Q: A phenylalanine on a loop of this bacterial GntR family transcriptional regulator meets the heavy chain of an antibody Fv.

The target: MDQYTEAHVFVAAIRILENQRKRPPTIEETCEMISISLEAGYALCRKLKEKGIVRTVEGNFGVKLFVEDHLRIEELPRGEKKNDLAQELAEFQKKQQNKNKKVEAIQEELARKRHAKFAEIEAKLKKELLKK

The starting Fv: VH: EVQLQESGPSLVKPSQTLSLTCSVTGDSITSGSWSWIRKFPGNKLEYMGYISSFGKTYYHPSLKSRISITRDTSKNQHYLQLSSVTTEDTATYYCANFLGRYWGEGTLVTVSA VL: DIVLTQSPATLSVTPGDSVSLSCRASQSVEDFVHWYQQKSHESPRLLIKYASTLASGIPSRFSGSGSGTDFTLSINSVETEDFGMYFCQQQLFSPKTFGGGTKLEIK

The predicted pose of the binder on its target:
């Protein structure tokens, strides 16, 4: 799991736990939720704190976690390994583009029909004006 | 204000179980993780293991067949049990919080016939 | 297990001297090294966390540096209360491990 994905998972756990418990979660609770060791959790937390992504408040025996700025996750390295997620995102984006092209084609056809109808009306009006 | 204190017998016979208590005062142990560390004659320190706030334990691989770390939140205490001791288990035993900021005073346990 | 090798084993100095103590890890532990002081008949006392961060209440004459495999604890102008044992500990990999210690003693 690359640093980008790890950070998002950690932040997601904080947000979920805070919502469920109605208080900031501890690092122990967060590690339990995402199934990492407490050593790994402290290491990750320190890295994310240095990057300004999370903030901590230390108590006598433990650490409470807050999300500081999740947008800074975009600054983390991604993809030590290429993976299937990138392929899935590319395929999703292709499907969305194809949908947009279909919508654009429909809109163009409707615009052509309106133009043809206005031209027909214009021709009829012009024809009537010449009788006169 | 936060204080940790080890207690238990100072002399244990070989093959018996060493049992120690860490009493914590000054705050609740319910939101933290708790460690046991021992110091052998000759100043070698060994991290024995810890118990998390959810009761999950981690033990040094060399000890995992003999060690048990537990806690009782109503008494604000955590405990070490080490079974089948030998003279090589003679050491000063410390309790500490997981991060190592708070340590007990230590208690010398001698394993001798 | 990650082995931490401390050197020298004993360092004899006069109060006022400045000293550096070495800790070398058998593989990278990034900056997840703590330093402890232990005087005779006392518990370990946390001095430095995460290689370079001074722990609460520790005099500024103590400092730490390093990352990866090589770490240094420095004491600027040793005072008489500084004599005792110094241990490094890595906290990145399980099991956590300690170095063998450096004894700082009066010359």
């Amino acid at each position: 799991m690359d640093q980008y994905t790890e950070a998002h998972v950690f932040v997601a756990a904080i947000r979920i736990l805070e919502n469920q418990r109605k208080r900031p979660p501890t690092i122990e609770e967060t590690c339990e939720m995402i199934s990492i060791s407490l050593e790994a959790g402290y290491a990750l937390c320190r890295k994310l704190k240095e990057k300004g992504i999370v903030r901590t408040v230390e108590g006598n025996f433990g650490v409470k976690l807050f999300v500081e700025d999740h947008l800074r996750i975009e600054e983390l390295p991604r993809g030590e390994k290429k993976n299937d997620l990138a392929q899935e995102l590319a395929e999703f984006q292709k499907k969305q583009q194809n949908k947009n092209k279909k919508v654009e084609a429909i809109q163009e056809e409707l615009a052509r029909k309106r133009h043809a109808k206005f031209a027909e009306i214009e021709a009829k009006l012009k024809k009537e004006l010449l009788k006169k | 204000e936060v204080q940790l204190q080890e207690s238990g017998p100072s002399l244990v016979k070989p093959s018996q179980t060493l049992s120690l208590t860490c009493s914590v005062t000054g705050d609740s142990i319910t939101s933290g993780s708790w460690s046991w560390i021992r110091k052998f004659p000759g100043n070698k320190l060994e991290y024995m293991g810890y118990i998390s706030s959810f009761g999950k334990t981690y033990y040094h691989p060399s000890l995992k067949s003999r060690i048990s770390i537990t806690r009782d939140t109503s008494k604000n205490q955590h405990y070490l049990q080490l079974s089948s001791v030998t003279t090589e288990d003679t050491a000063t035993y410390y309790c500490a919080n997981f991060l190592g900021r708070y340590w007990g005073e230590g208690t010398l346990v001698t394993v001798s016939a | 297990d990650i082995v931490l090798t401390q050197s020298p084993a004993t360092l004899s100095v006069t109060p006022g001297d400045s000293v550096s103590l070495s800790c070398r890890a058998s593989q990278s532990v990034e900056d997840f090294v703590h330093w402890y002081q232990q005087k005779s008949h006392e518990s370990p006392r946390l001095l430095i966390k995460y290689a370079s961060t001074l722990a609460s209440g520790i005099p500024s004459r103590f400092s730490g540096s390093g990352s990866g495999t090589d770490f240094t604890l420095s004491i600027n102008s040793v005072e008489t209360e500084d004599f005792g044992m110094y241990f490094c500990q890595q906290q990145l990999f399980s099991p956590k491990t300690f170095g063998g210690g450096t004894k700082l003693e009066i010359k």

How should I read the trials?

A: The structures and binding effects all come from a prediction model, so treat them as plausible guesses rather than measurements. H: and L: mark the binder's heavy and light chains, and target residues have no prefix. Numbering is sequential along each chain. Each trial edits the parent sequence, the best design so far.

Q: L:D31 forms a salt bridge with R46, L:Y50 rests against R46, and L:S94 hydrogen-bonds to E39. Do L:D31Y, L:Y50R and L:S94R together improve predicted binding, or are they a liability?

A: They're a large predicted liability. No reliable pose emerges. Removing an acid and adding a positive charge beside R46 may both hurt.

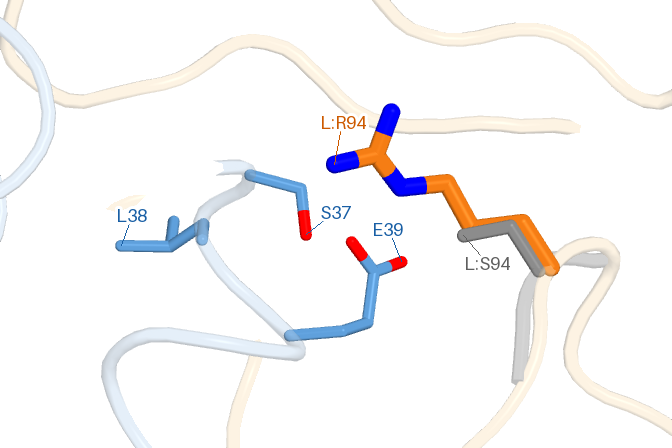
L:S94R overlaid on the parent's pose near S37, L38 and E39, with the old side chain gray, the new orange and target residues blue. Only one of the repeated predictions is pictured each time, with dashes for its possible hydrogen bonds; the text follows the consensus of the predictions, so the two can differ.

Q: H:G26 grazes N60, H:S28 grazes F61, and H:S33 hydrogen-bonds to E28. True or false: combining H:G26V, H:S28E and H:S33T changes predicted binding very little.

A: False; modelled binding deteriorates. The binder's placement becomes uncertain, so contacts can't explain why.

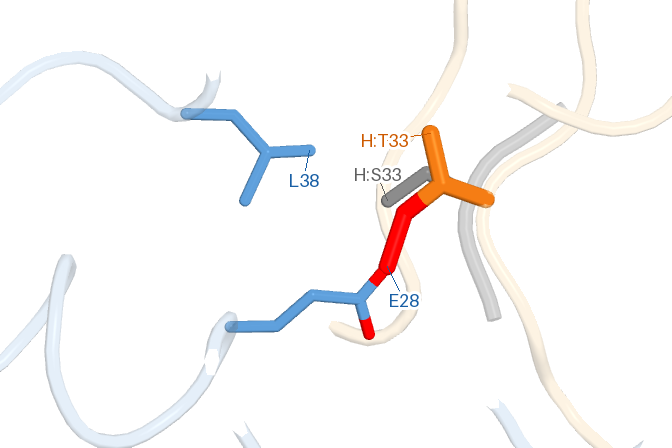
H:S33T beside E28 and L38.

Q: L:F32 lies against A43 and R46. Give me a call on L:F32E: keep, cut, or indifferent?

A: Keep; predicted binding improves greatly, and this becomes the parent sequence. The glutamate still touches A43 and forms a salt bridge with R46, which probably drives the gain. Elsewhere, H:S31 gains a backbone hydrogen bond with G62.

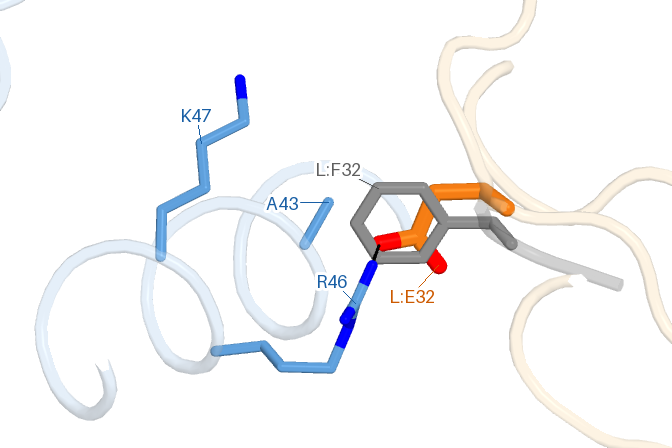
L:F32E beside A43, R46 and K47.

Q: With L:E32 now paired to R46, could you help me understand how L:E32Q affects recognition?

A: Recognition is predicted to suffer, so L:E32 stays. Glutamine retains the A43 contact but loses the salt bridge, and the H:S31 bond goes too. The two side chains are similar in shape, which suggests that charge matters here.

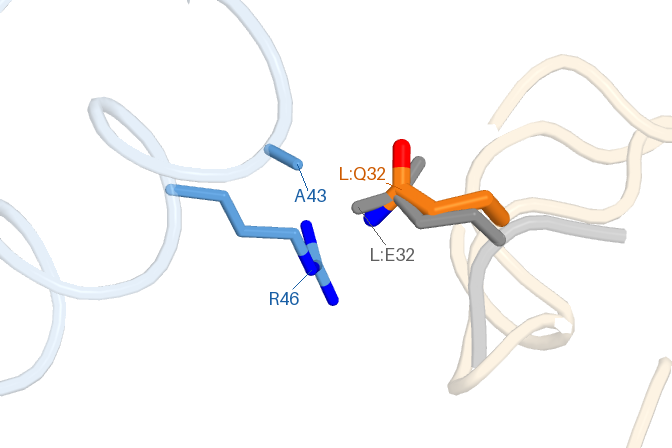
L:E32Q beside A43 and R46.

Q: H:S52 has no stable contact, H:F54 lies against E28, E29 and E32, and L:Q91 brushes E39. Do H:S52T, H:F54L and L:Q91V help or hinder?

A: They greatly improve predicted binding, and all three join the parent sequence. H:T52 brushes E28 and L38, H:L54 keeps the ring's partners, and L:V91 still skims E39. Meanwhile H:Y50 gains packing and a hydrogen bond with E39, though H:S31 loses its bond to G62. The fit may be snugger, but no single edit can take the credit.

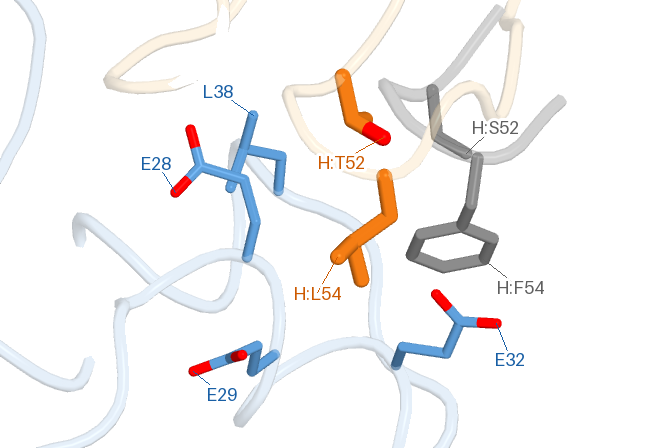
H:F54L and H:S52T beside E28, E29, E32 and L38.

Q: H:G32 skims E28 and F61, H:T52 skims E28 and L38, and H:Y102 packs against N60 and F61, hydrogen-bonding to N60. True or false: H:G32P, H:T52S and H:Y102S together make little difference.

A: False; predicted binding deteriorates sharply. H:P32 and H:S102 make no lasting contact, H:S52 only grazes E28, and the binder shifts, parting H:V2, H:V24 and H:D27 from F61. Losing the tyrosine plausibly opens the pocket around F61, though proline could also distort its own loop.

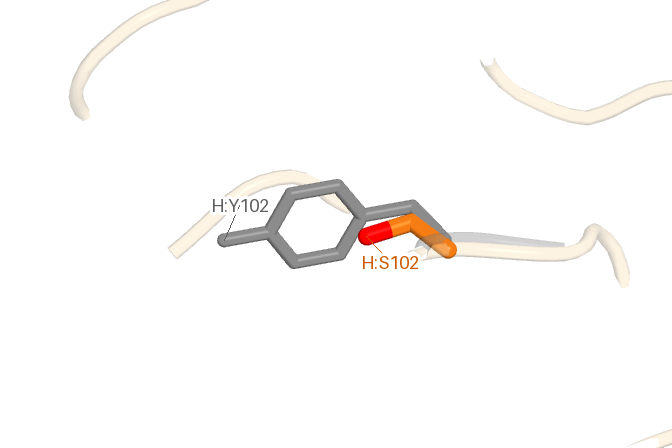
H:Y102S, with the parent overlaid on the new pose.

Q: H:N97 only lightly touches N60 and F61. Is H:N97G a keep, a cut, or indifferent?

A: Cut; modelled binding is far worse. Glycine makes no steady contact, and the pose moves. The asparagine may support the shape of CDR-H3, which flexible glycine would loosen.

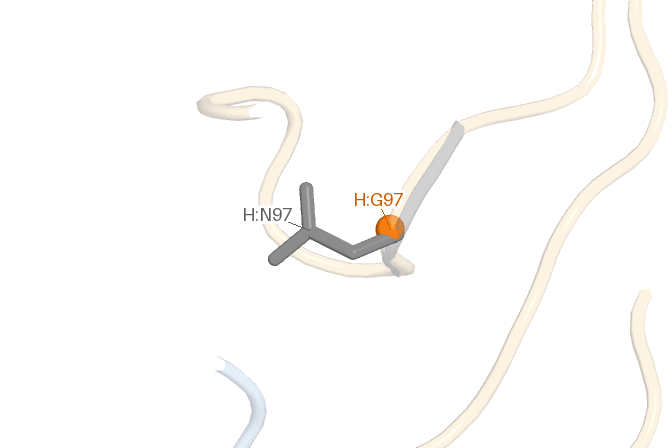
H:N97G, with the parent overlaid on the new pose.

Q: H:D27 hydrogen-bonds to N60 and rests on F61, H:S28 grazes F61, and H:T52 grazes E28 and L38. I wonder what H:D27F, H:S28W and H:T52Y do to recognition.

A: Predicted recognition suffers badly. H:Y52 reaches E32 and L38 and hydrogen-bonds to the backbone of I36 and L38. But H:F27 keeps only F61, H:W28 finds no stable partner, and the pose shifts. The added bulk may pry the binder from its seat.

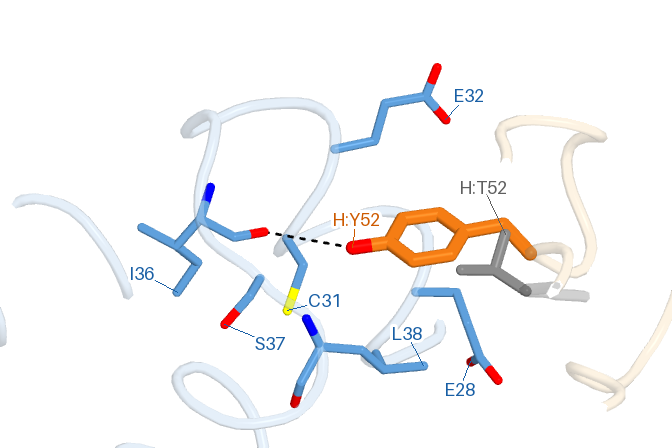
H:T52Y among E28, E32, I36 and L38.

Q: Does H:S28T alone, at that glancing contact with F61, help or hurt?

A: Neither; it's predicted to be about neutral, and the parent sequence stands. Threonine also just brushes F61, so its extra methyl seems to add little.

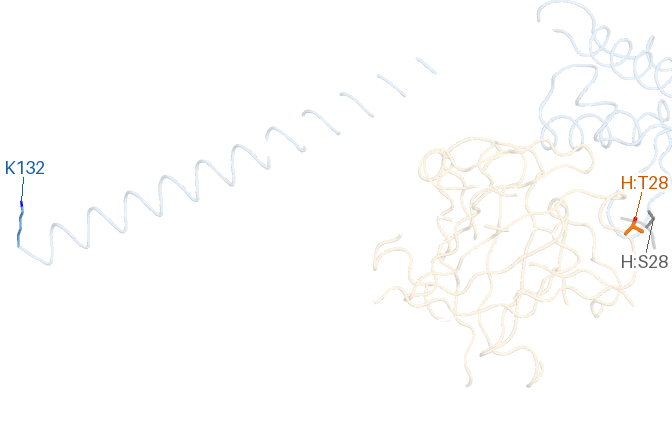
H:S28T shown with K132.

Q: H:F98 nestles against L38, E39 and Y42. True or false: H:F98V changes very little.

A: False; computed binding deteriorates. Valine merely grazes L38, probably being too short to fill the ring's space. New salt bridges from L:K49 to E58 and L:K96 to E39 apparently don't compensate.

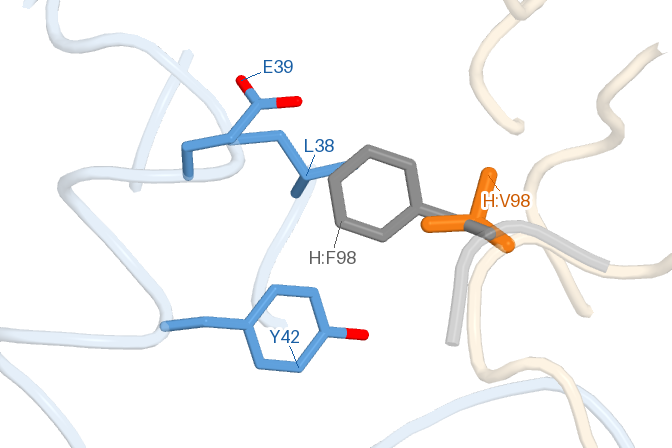
H:F98V beside L38, E39 and Y42.

Q: L:L92 skims E39, A40 and A43. What's your call on L:L92W?

A: Cut; predicted binding worsens. Tryptophan instead meets the target's A90 and K94, the pose shifts, and L:E32 loses A43. The ring may be too large for the original fit.

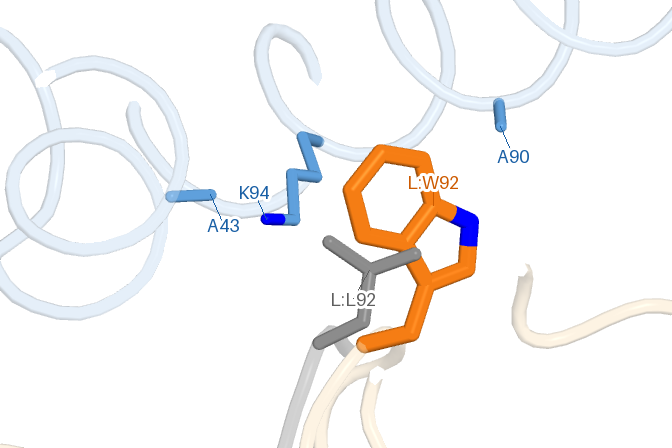
L:L92W near A43, A90 and K94, with the parent overlaid on the new pose.

Q: H:W34 presses against F61. How does H:W34Y affect recognition?

A: Modelled recognition suffers greatly. Tyrosine holds no steady contact, and as the binder moves, H:V24 loses F61 while H:V2 and H:D27 lose N60. The larger tryptophan ring likely helps seat this target loop.

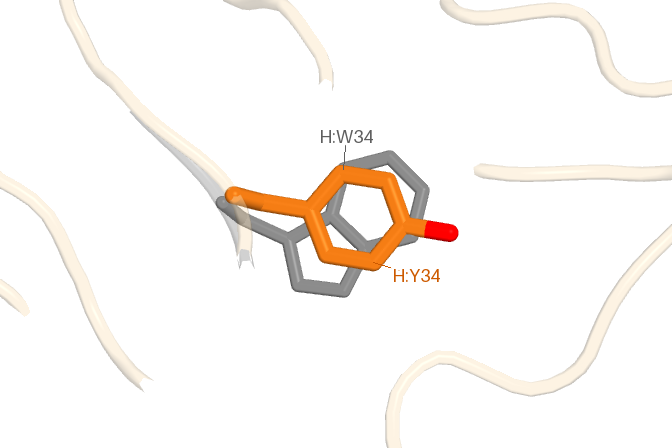
H:W34Y, with the parent overlaid on the new pose.

Q: H:S28 brushes F61, H:S33 hydrogen-bonds to E28, and L:K96 rests on E39. Are H:S28N, H:S33N and L:K96I an improvement or a liability?

A: They're a predicted liability. H:N33 keeps the bond and packs against E28 and L38, and L:I96 still meets E39. However, H:N28 has no stable contact, H:V24 loses F61, and H:V2 and H:Y102 lose packing with N60. A looser hold on that loop may outweigh the gains.

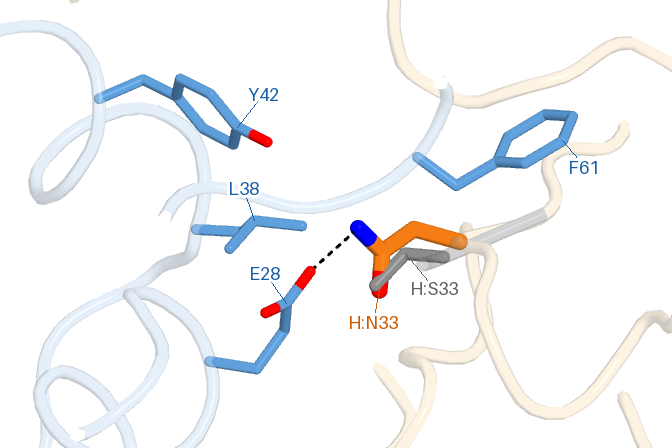
H:S33N with E28, L38, Y42 and F61.

Q: H:S31 grazes F61 and G62, H:S53 touches E28, and H:F98 covers L38, E39 and Y42. True or false: H:S31W, H:S53K and H:F98H leave things much the same.

A: False; predicted binding deteriorates severely, with no dependable pose. Polar histidine may replace phenylalanine poorly, but the three edits can't be separated.

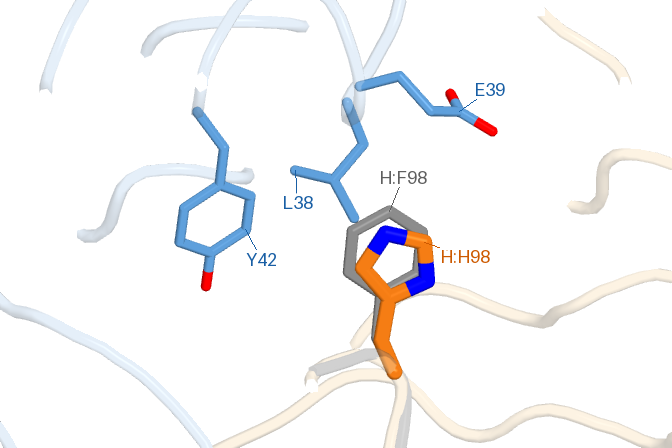
H:F98H overlaid on the parent's pose near L38, E39 and Y42.

Q: Which design is best overall?

A: The one carrying L:F32E, H:S52T, H:F54L and L:Q91V. It is predicted to bind far better than the start, with a confidently modelled interface.

Its sequence: VH: EVQLQESGPSLVKPSQTLSLTCSVTGDSITSGSWSWIRKFPGNKLEYMGYITSLGKTYYHPSLKSRISITRDTSKNQHYLQLSSVTTEDTATYYCANFLGRYWGEGTLVTVSA VL: DIVLTQSPATLSVTPGDSVSLSCRASQSVEDEVHWYQQKSHESPRLLIKYASTLASGIPSRFSGSGSGTDFTLSINSVETEDFGMYFCQQVLFSPKTFGGGTKLEIK

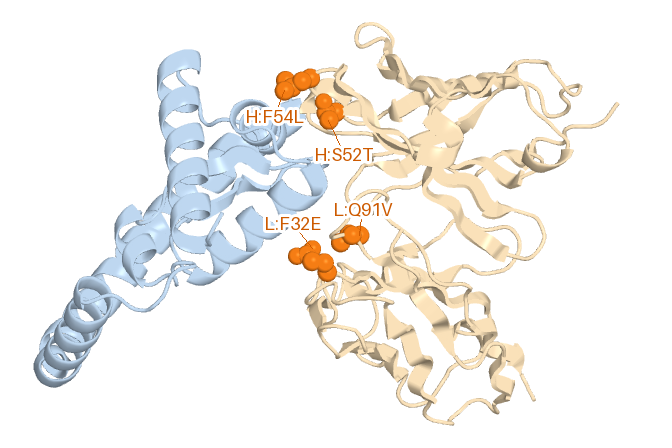
The final complex, with the target pale blue, the binder pale orange and the changed side chains as orange spheres.

Q: So what does this target want from a binder?

A: The predictions favor acids facing its basic patch: L:D31 and L:E32 at R46, and L:E30 at K47. They favor enclosing F61 with the aromatics H:W34 and H:Y102 and the framework valines H:V2 and H:V24, while H:D27 and H:Y102 hydrogen-bond to N60.

Along L38, E39 and Y42, they favor the rings of H:F98 and H:Y50, with hydrophobic H:L99 alongside. Near E28, small polar H:S33 supplies a hydrogen bond, while H:T52 and H:L54 are supported only as a set with L:V91.

They disfavor neutralizing L:E32, shrinking H:W34, H:N97 or H:F98, and enlarging L:L92 to tryptophan. Extra contacts don't appear to pay when they cost the hold on N60 and F61.